Biochemist: A leucine with charged residues close by stands out on the helical face of this target, a tetratricopeptide repeat protein from Streptomyces griseofuscus.

The target reads: MHQEIDNAYGVTLQRYRLGEALAHLGELERAAELLERARDEFAADGRTRLTGRAEFALGGVYARLGRGEEAGARYRAALEGTRAVRGVRDEARALDALAELAASLGEEREAEEHRTAARELWERLGLTGAGSDR

The starting 72-residue minibinder reads: MTIEEMKEILKEELNEENPNYNKSLIILGALLRYFLMALKEDPDSPEVREEKKEVKELAKLFIEYLEKKEKQ

Predicted complex (target, then binder):
Amino acid sequence: MHQEIDNAYGVTLQRYRLGEALAHLGELERAAELLERARDEFAADGRTRLTGRAEFALGGVYARLGRGEEAGARYRAALEGTRAVRGVRDEARALDALAELAASLGEEREAEEHRTAARELWERLGLTGAGSDR
Amino acid sequence: MTIEEMKEILKEELNEENPNYNKSLIILGALLRYFLMALKEDPDSPEVREEKKEVKELAKLFIEYLEKKEKQ
Repeated sequence: MHQEIDNAYGVTLQRYRLGEALAHLGELERAAELLERARDEFAADGRTRLTGRAEFALGGVYARLGRGEEAGARYRAALEGTRAVRGVRDEARALDALAELAASLGEEREAEEHRTAARELWERLGLTGAGSDR
Repeated sequence: MTIEEMKEILKEELNEENPNYNKSLIILGALLRYFLMALKEDPDSPEVREEKKEVKELAKLFIEYLEKKEKQ
């Protein structure tokens, strides 16, 4: 019983890791498939932090695929999850990603709002410089 | 244990009639973590092409793992 539960979680975790690795390699369609499955499985298991990280990774994949609306939806889901678990660094990263996406879509007011929110969080973390350990 | 030794153990285990799926998953996870960290730390390194090949091979092994496990 416990072995089977551990195996299921372990499989989901490796699916997520493989999806991230494939995204780094530019295998974006395959990465999306794996990350979507991992996201759904983490969510069904109540793994809020990991669900949020999978959503963030999906946002990046969709953005690189040119699917801006889907990217925005995934980044907003990630942002919501980071706030639920008080993941301040992940929250700041999600806001930065939303700002970049909004700017690329010509939505400068939204981009500025996200940048301002992200800057406040990076300052609280002491990570305000370009190329910092963000 | 070397990366090549871990890959060989994983391939041998997945070829067994009754694979140890926990052992296979642990080894697979360690390899994925290693290559993901390597790709994140130096994405422009001369080793990126080989690391890309390794990740693609691990993707195939992961699919084999899932197929064998689901047939049980």

How do they meet?

Structural biologist: That leucine, target L18, lies against binder L32, A59 and F62, and binder helices 2 and 3 cover the surface from target N7 to E27. All structures and binding effects here are computed, not measured.

Biochemist: What does N22K/L66H do to affinity?

Structural biologist: Predicted affinity falls sharply. Binder N22, in helix 2, hydrogen-bonds to target N7, while L66, in helix 3, grazes target V11 and R15. The mutant has no reliable pose, and either substitution could be responsible.

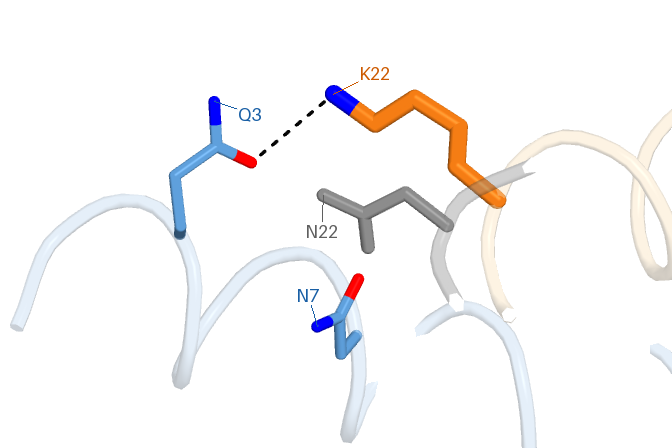
N22K beside target Q3 and N7, with the old side chain gray, the new one orange and target residues blue. Throughout, dashed lines are the polar contacts of just the one model drawn; a bond that most other predictions lack is treated as absent in the text.

Biochemist: How does Y65M/L66N stack up against the running best?

Structural biologist: Behind it, by prediction. Binder Y65 rests against target V11, and the mutant cannot be placed with confidence. Losing the ring or making position 66 polar might weaken the cover over that valine.

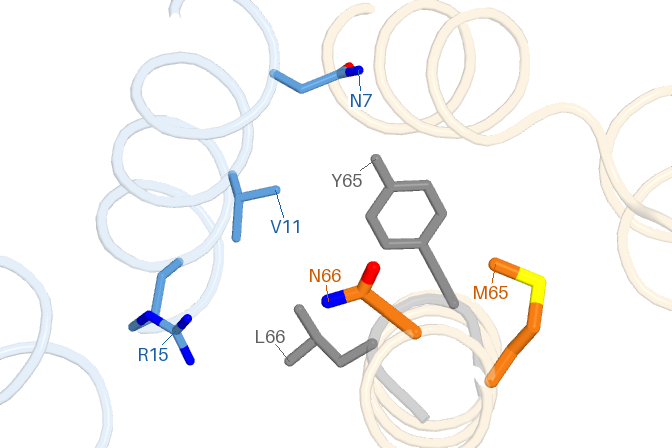
Y65M/L66N overlaid on the earlier pose, near target N7, V11 and R15.

Biochemist: Should I worry that I63F might wreck binding?

Structural biologist: Binding is predicted to worsen. Binder I63, in helix 3, only brushes target R30. The ring may be too bulky, though no dependable pose shows that.

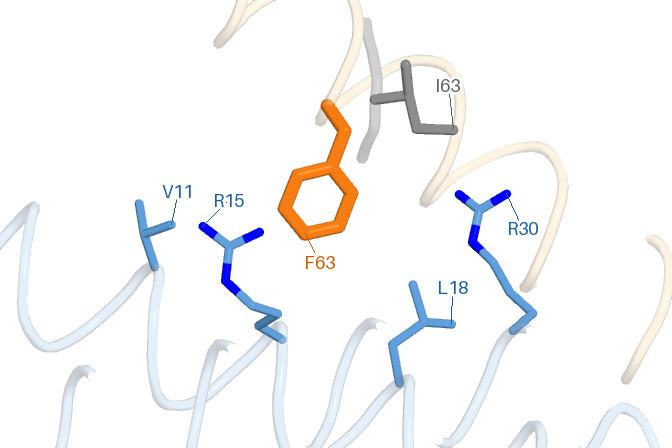
I63F overlaid on the earlier pose, near target R15, L18 and R30.

Biochemist: Is Y21L/K71A predicted to bind more strongly?

Structural biologist: Yes, and it becomes the running best. Binder Y21 has no lasting target contact, but leucine there nestles against target N7 and V11. Further along helix 2, binder L25 reaches target N7, and L28 and the G29 backbone engage target Q14. Position 71 stays clear of the target, so the leucine is the likelier contributor, although neither substitution is isolated.

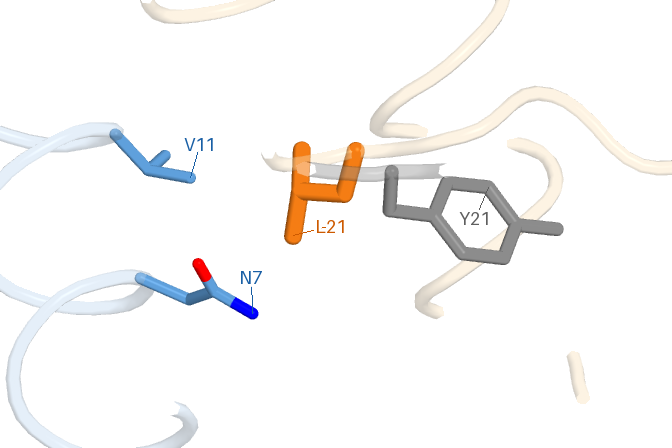
Y21L with target N7 and V11.

Biochemist: What is the effect of L32Q/E70Q?

Structural biologist: A large drop in modelled affinity, with no trustworthy pose. Binder L32 lies against target R17 and L18, and binder E70 forms a salt bridge with target R37. The mutant gives up both a nonpolar side chain and a charge, and either might matter.

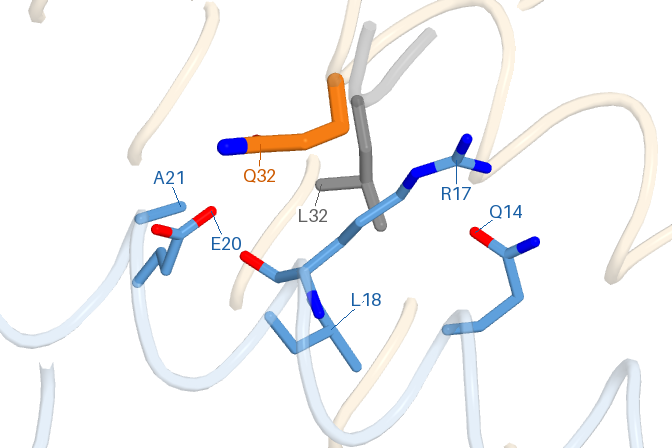
L32Q overlaid on the earlier pose, near target Q14, R17 and L18.

Biochemist: How does I63F compare on this new background?

Structural biologist: It is predicted to fall far behind. Binder I63 now touches target L34, so the ring would replace a working contact. Again the pose is uncertain.

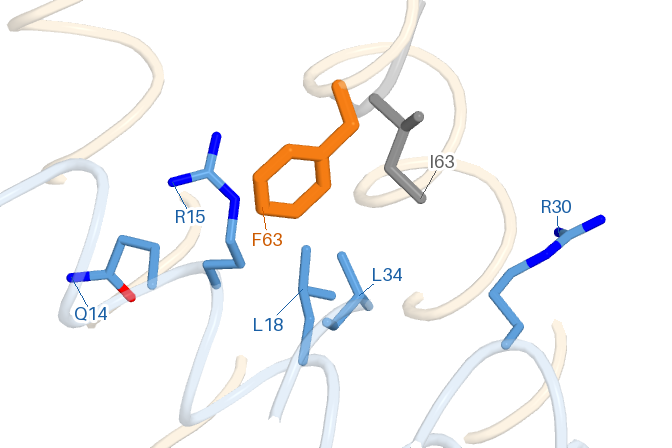
I63F overlaid on the earlier pose, near target L18, R30 and L34.

Biochemist: Could L32I damage binding?

Structural biologist: Yes, severely, in the prediction. Isoleucine still meets target R17 and L18, and binder L36 gains target H24. However, binder L25, L28 and R33 lose their packing against target N7, Q14 and R17, respectively. Branching next to the backbone may alter how helix 2 sits.

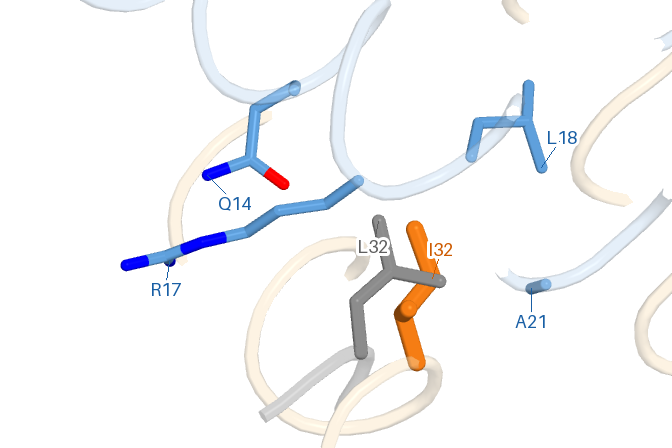
L32I with target Q14, R17, L18 and A21.

Biochemist: Is F35M predicted to bind more strongly?

Structural biologist: No, it is expected to bind much more weakly. Binder F35, in helix 2, covers target A21 and L25. Flexible methionine may fill that space less well than a flat ring, but it yields no convincing pose to inspect.

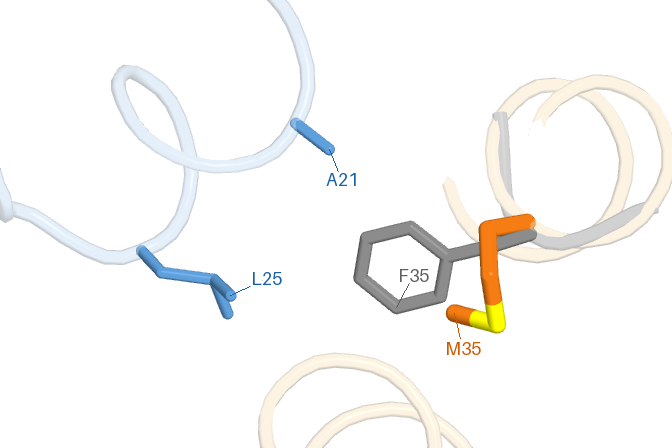
F35M overlaid on the earlier pose, near target A21 and L25.

Biochemist: How does L28Y/L36Y affect affinity?

Structural biologist: Computed affinity drops steeply. Binder L28 leans on target Q14, and L36 on target R17, E20 and A21. Either tyrosine could crowd the facing helices, although the mutant's placement is unresolved.

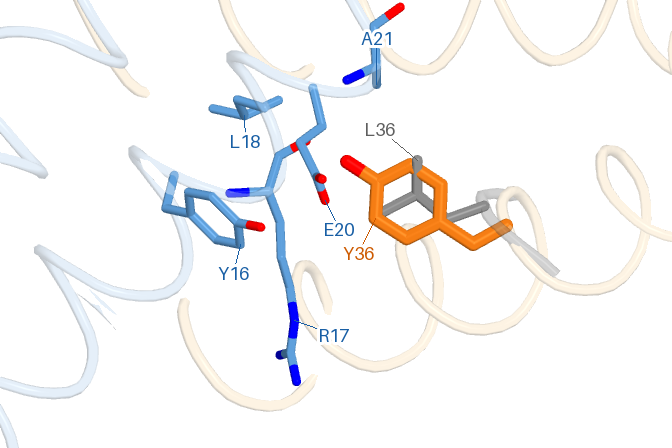
L36Y overlaid on the earlier pose, near target R17, E20 and A21.

Biochemist: Where does L21F/L28V stand against the running best?

Structural biologist: The prediction puts it behind. Binder F21 keeps target N7 and V11, and V28 keeps target Q14. Binder L25 loses target N7 while I63 gains target L18. Such modest changes don't clearly explain the decline.

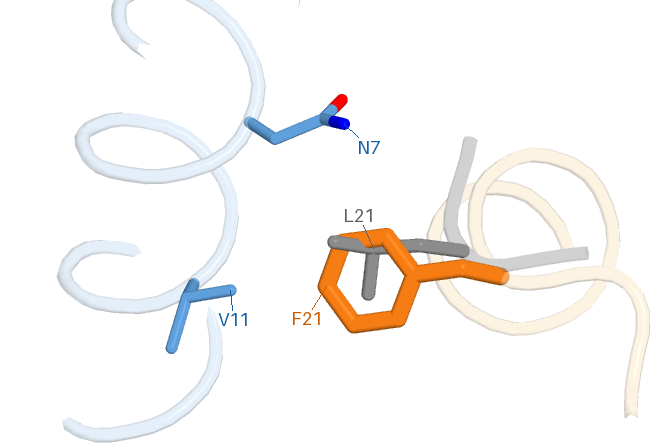
L21F with target N7 and V11.

Biochemist: Is L39I a risk to binding?

Structural biologist: No, it is predicted to enhance binding, and it is carried forward. Both side chains, in binder helix 2, rest on target H24, so the contacts leave the gain unexplained.

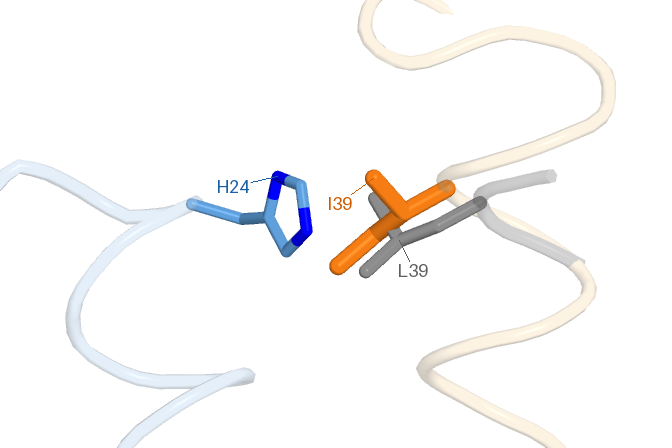
L39I with target H24.

Biochemist: With that in place, is I63F predicted to bind more strongly?

Structural biologist: No, its modelled binding is far weaker. This time the ring is placed, keeping target L34 and adding L22 and R30. But binder L21 loses target N7 and V11, and binder L28 loses target Q14. Accommodating the bulk seems to loosen helix 2.

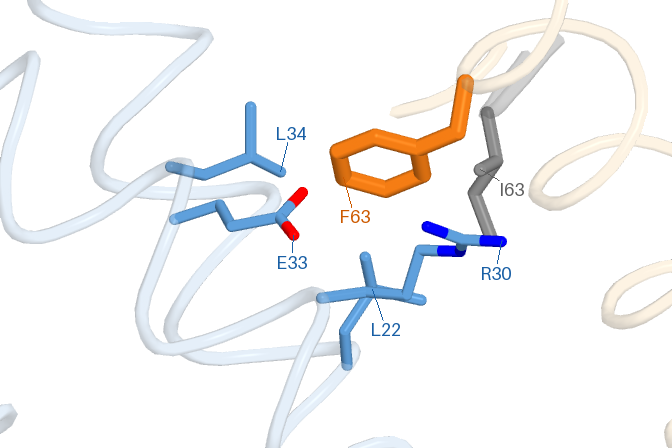
I63F near target L22, R30 and L34, with the old binder overlaid on the new pose.

Biochemist: What does L25N/F35I do?

Structural biologist: It greatly lowers predicted affinity. Binder L25 spans target G10, V11 and Q14, whereas asparagine holds only Q14, adding a hydrogen bond. Binder I35 loses target A21 and scarcely reaches target L25. The binder shifts, its L32 and L36 picking up those residues while its L21 and L28 lose their grip.

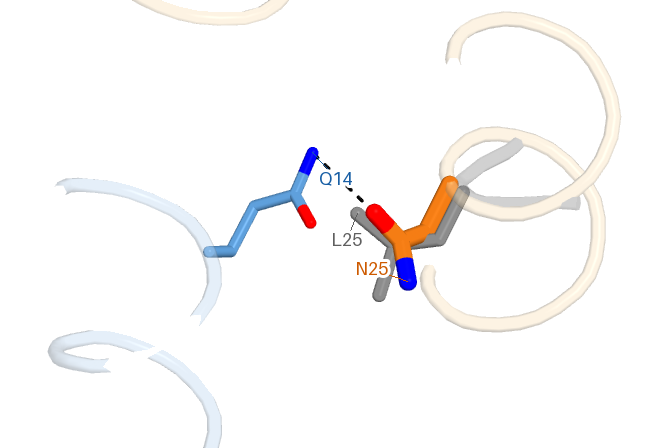
L25N near target Q14, with the old binder overlaid on the new pose.

Biochemist: How does L25N alone compare?

Structural biologist: Also far behind in the modelling, so that substitution suffices for a large loss. Asparagine hydrogen-bonds to the target G10 backbone, and its own backbone to target Q14, but it abandons target V11. Binder L21 also loses that valine, and F35 loses target A21 and L25. Hydrogen bonds apparently cannot replace the nonpolar packing.

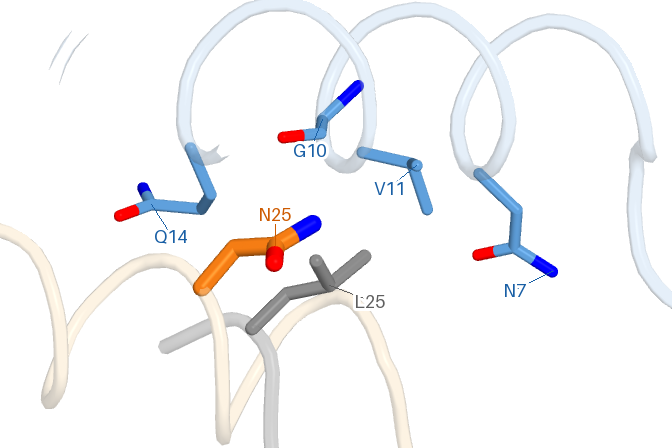
L25N with target G10, V11 and Q14.

Biochemist: Should K60F/I63L worry me?

Structural biologist: No, binding is predicted to improve, making this the running best. Binder K60 has no persistent partner, while F60 reaches from helix 3 to target L22 and E27. Binder L63 keeps target L34 and adds L18, and binder E67 pairs with target R30, though V55 and A59 lose contacts. Fuller cover of the target's leucines may help, but the credit can't be divided.

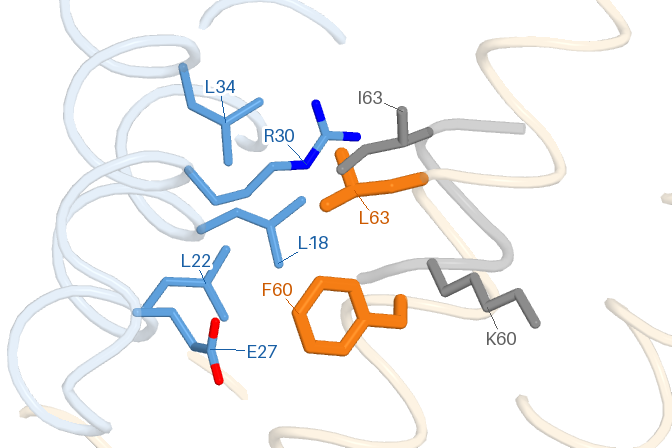
K60F/I63L with target L18, L22, E27, R30 and L34.

Biochemist: Is K52L expected to bind more strongly?

Structural biologist: Yes, and it is kept. Binder K52, in helix 3, touches target L25, and leucine adds target A21, plausibly suiting this nonpolar patch better than a charge does. The pose also moves: binder L21 trades target V11 for Q3 and I5, binder L25 gains target I5, and binder L28 and L32 leave target L18. The benefit may therefore not be purely local.

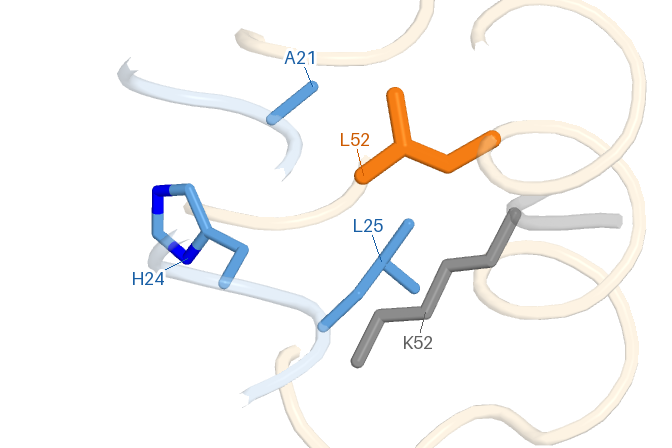
K52L near target A21, H24 and L25, with the old binder overlaid on the new pose.

Biochemist: What is the effect of R49Q?

Structural biologist: Nothing discernible in predicted affinity, so R49 stays. This helix 3 arginine hydrogen-bonds to the backbone of target H24 and L25 and lies against the latter, which glutamine only skims. Those bonds seem dispensable, perhaps because water can replace them.

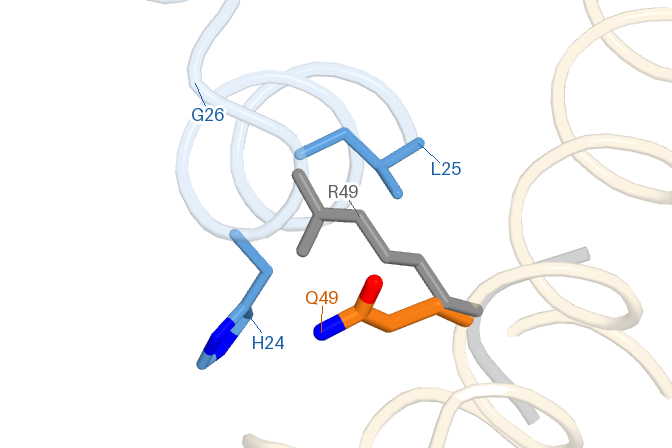
R49Q with target H24, L25 and G26.

Biochemist: Which design comes out best overall?

Structural biologist: The one carrying Y21L/L39I/K52L/K60F/I63L/K71A, which has a confidently modelled interface and is predicted to bind far better than the start.

It reads: MTIEEMKEILKEELNEENPNLNKSLIILGALLRYFLMAIKEDPDSPEVREELKEVKELAFLFLEYLEKKEAQ

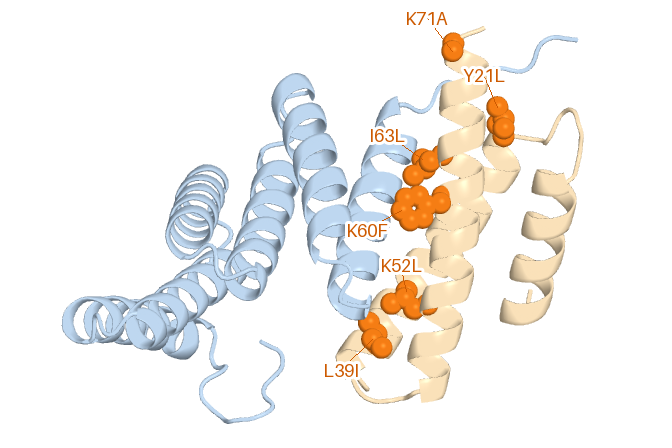
The final complex, with the target pale blue, the binder pale orange and side chains that differ from the start as orange spheres.

Biochemist: So what does this target want from a binder?

Structural biologist: The predictions favor nonpolar side chains of the right shape. On binder helix 2, that means leucines at 21 and 25 over the target's I5 to V11 stretch, leucine at 32 against target R17, phenylalanine at 35, and isoleucine at 39 against target H24. On helix 3, they favor leucine at 52 over target A21 and L25, and F60 together with L63 near target L18 and L22. Salt bridges from binder K56 and E67 to target E27 and R37 accompany that packing, though neither is tested alone.

At the binder's packed positions, they argue against asparagine at 25, isoleucine or probably glutamine at 32, methionine at 35, phenylalanine at 63, and paired tyrosines at 28 and 36. A new contact is a poor trade when it appears to unseat helix 2.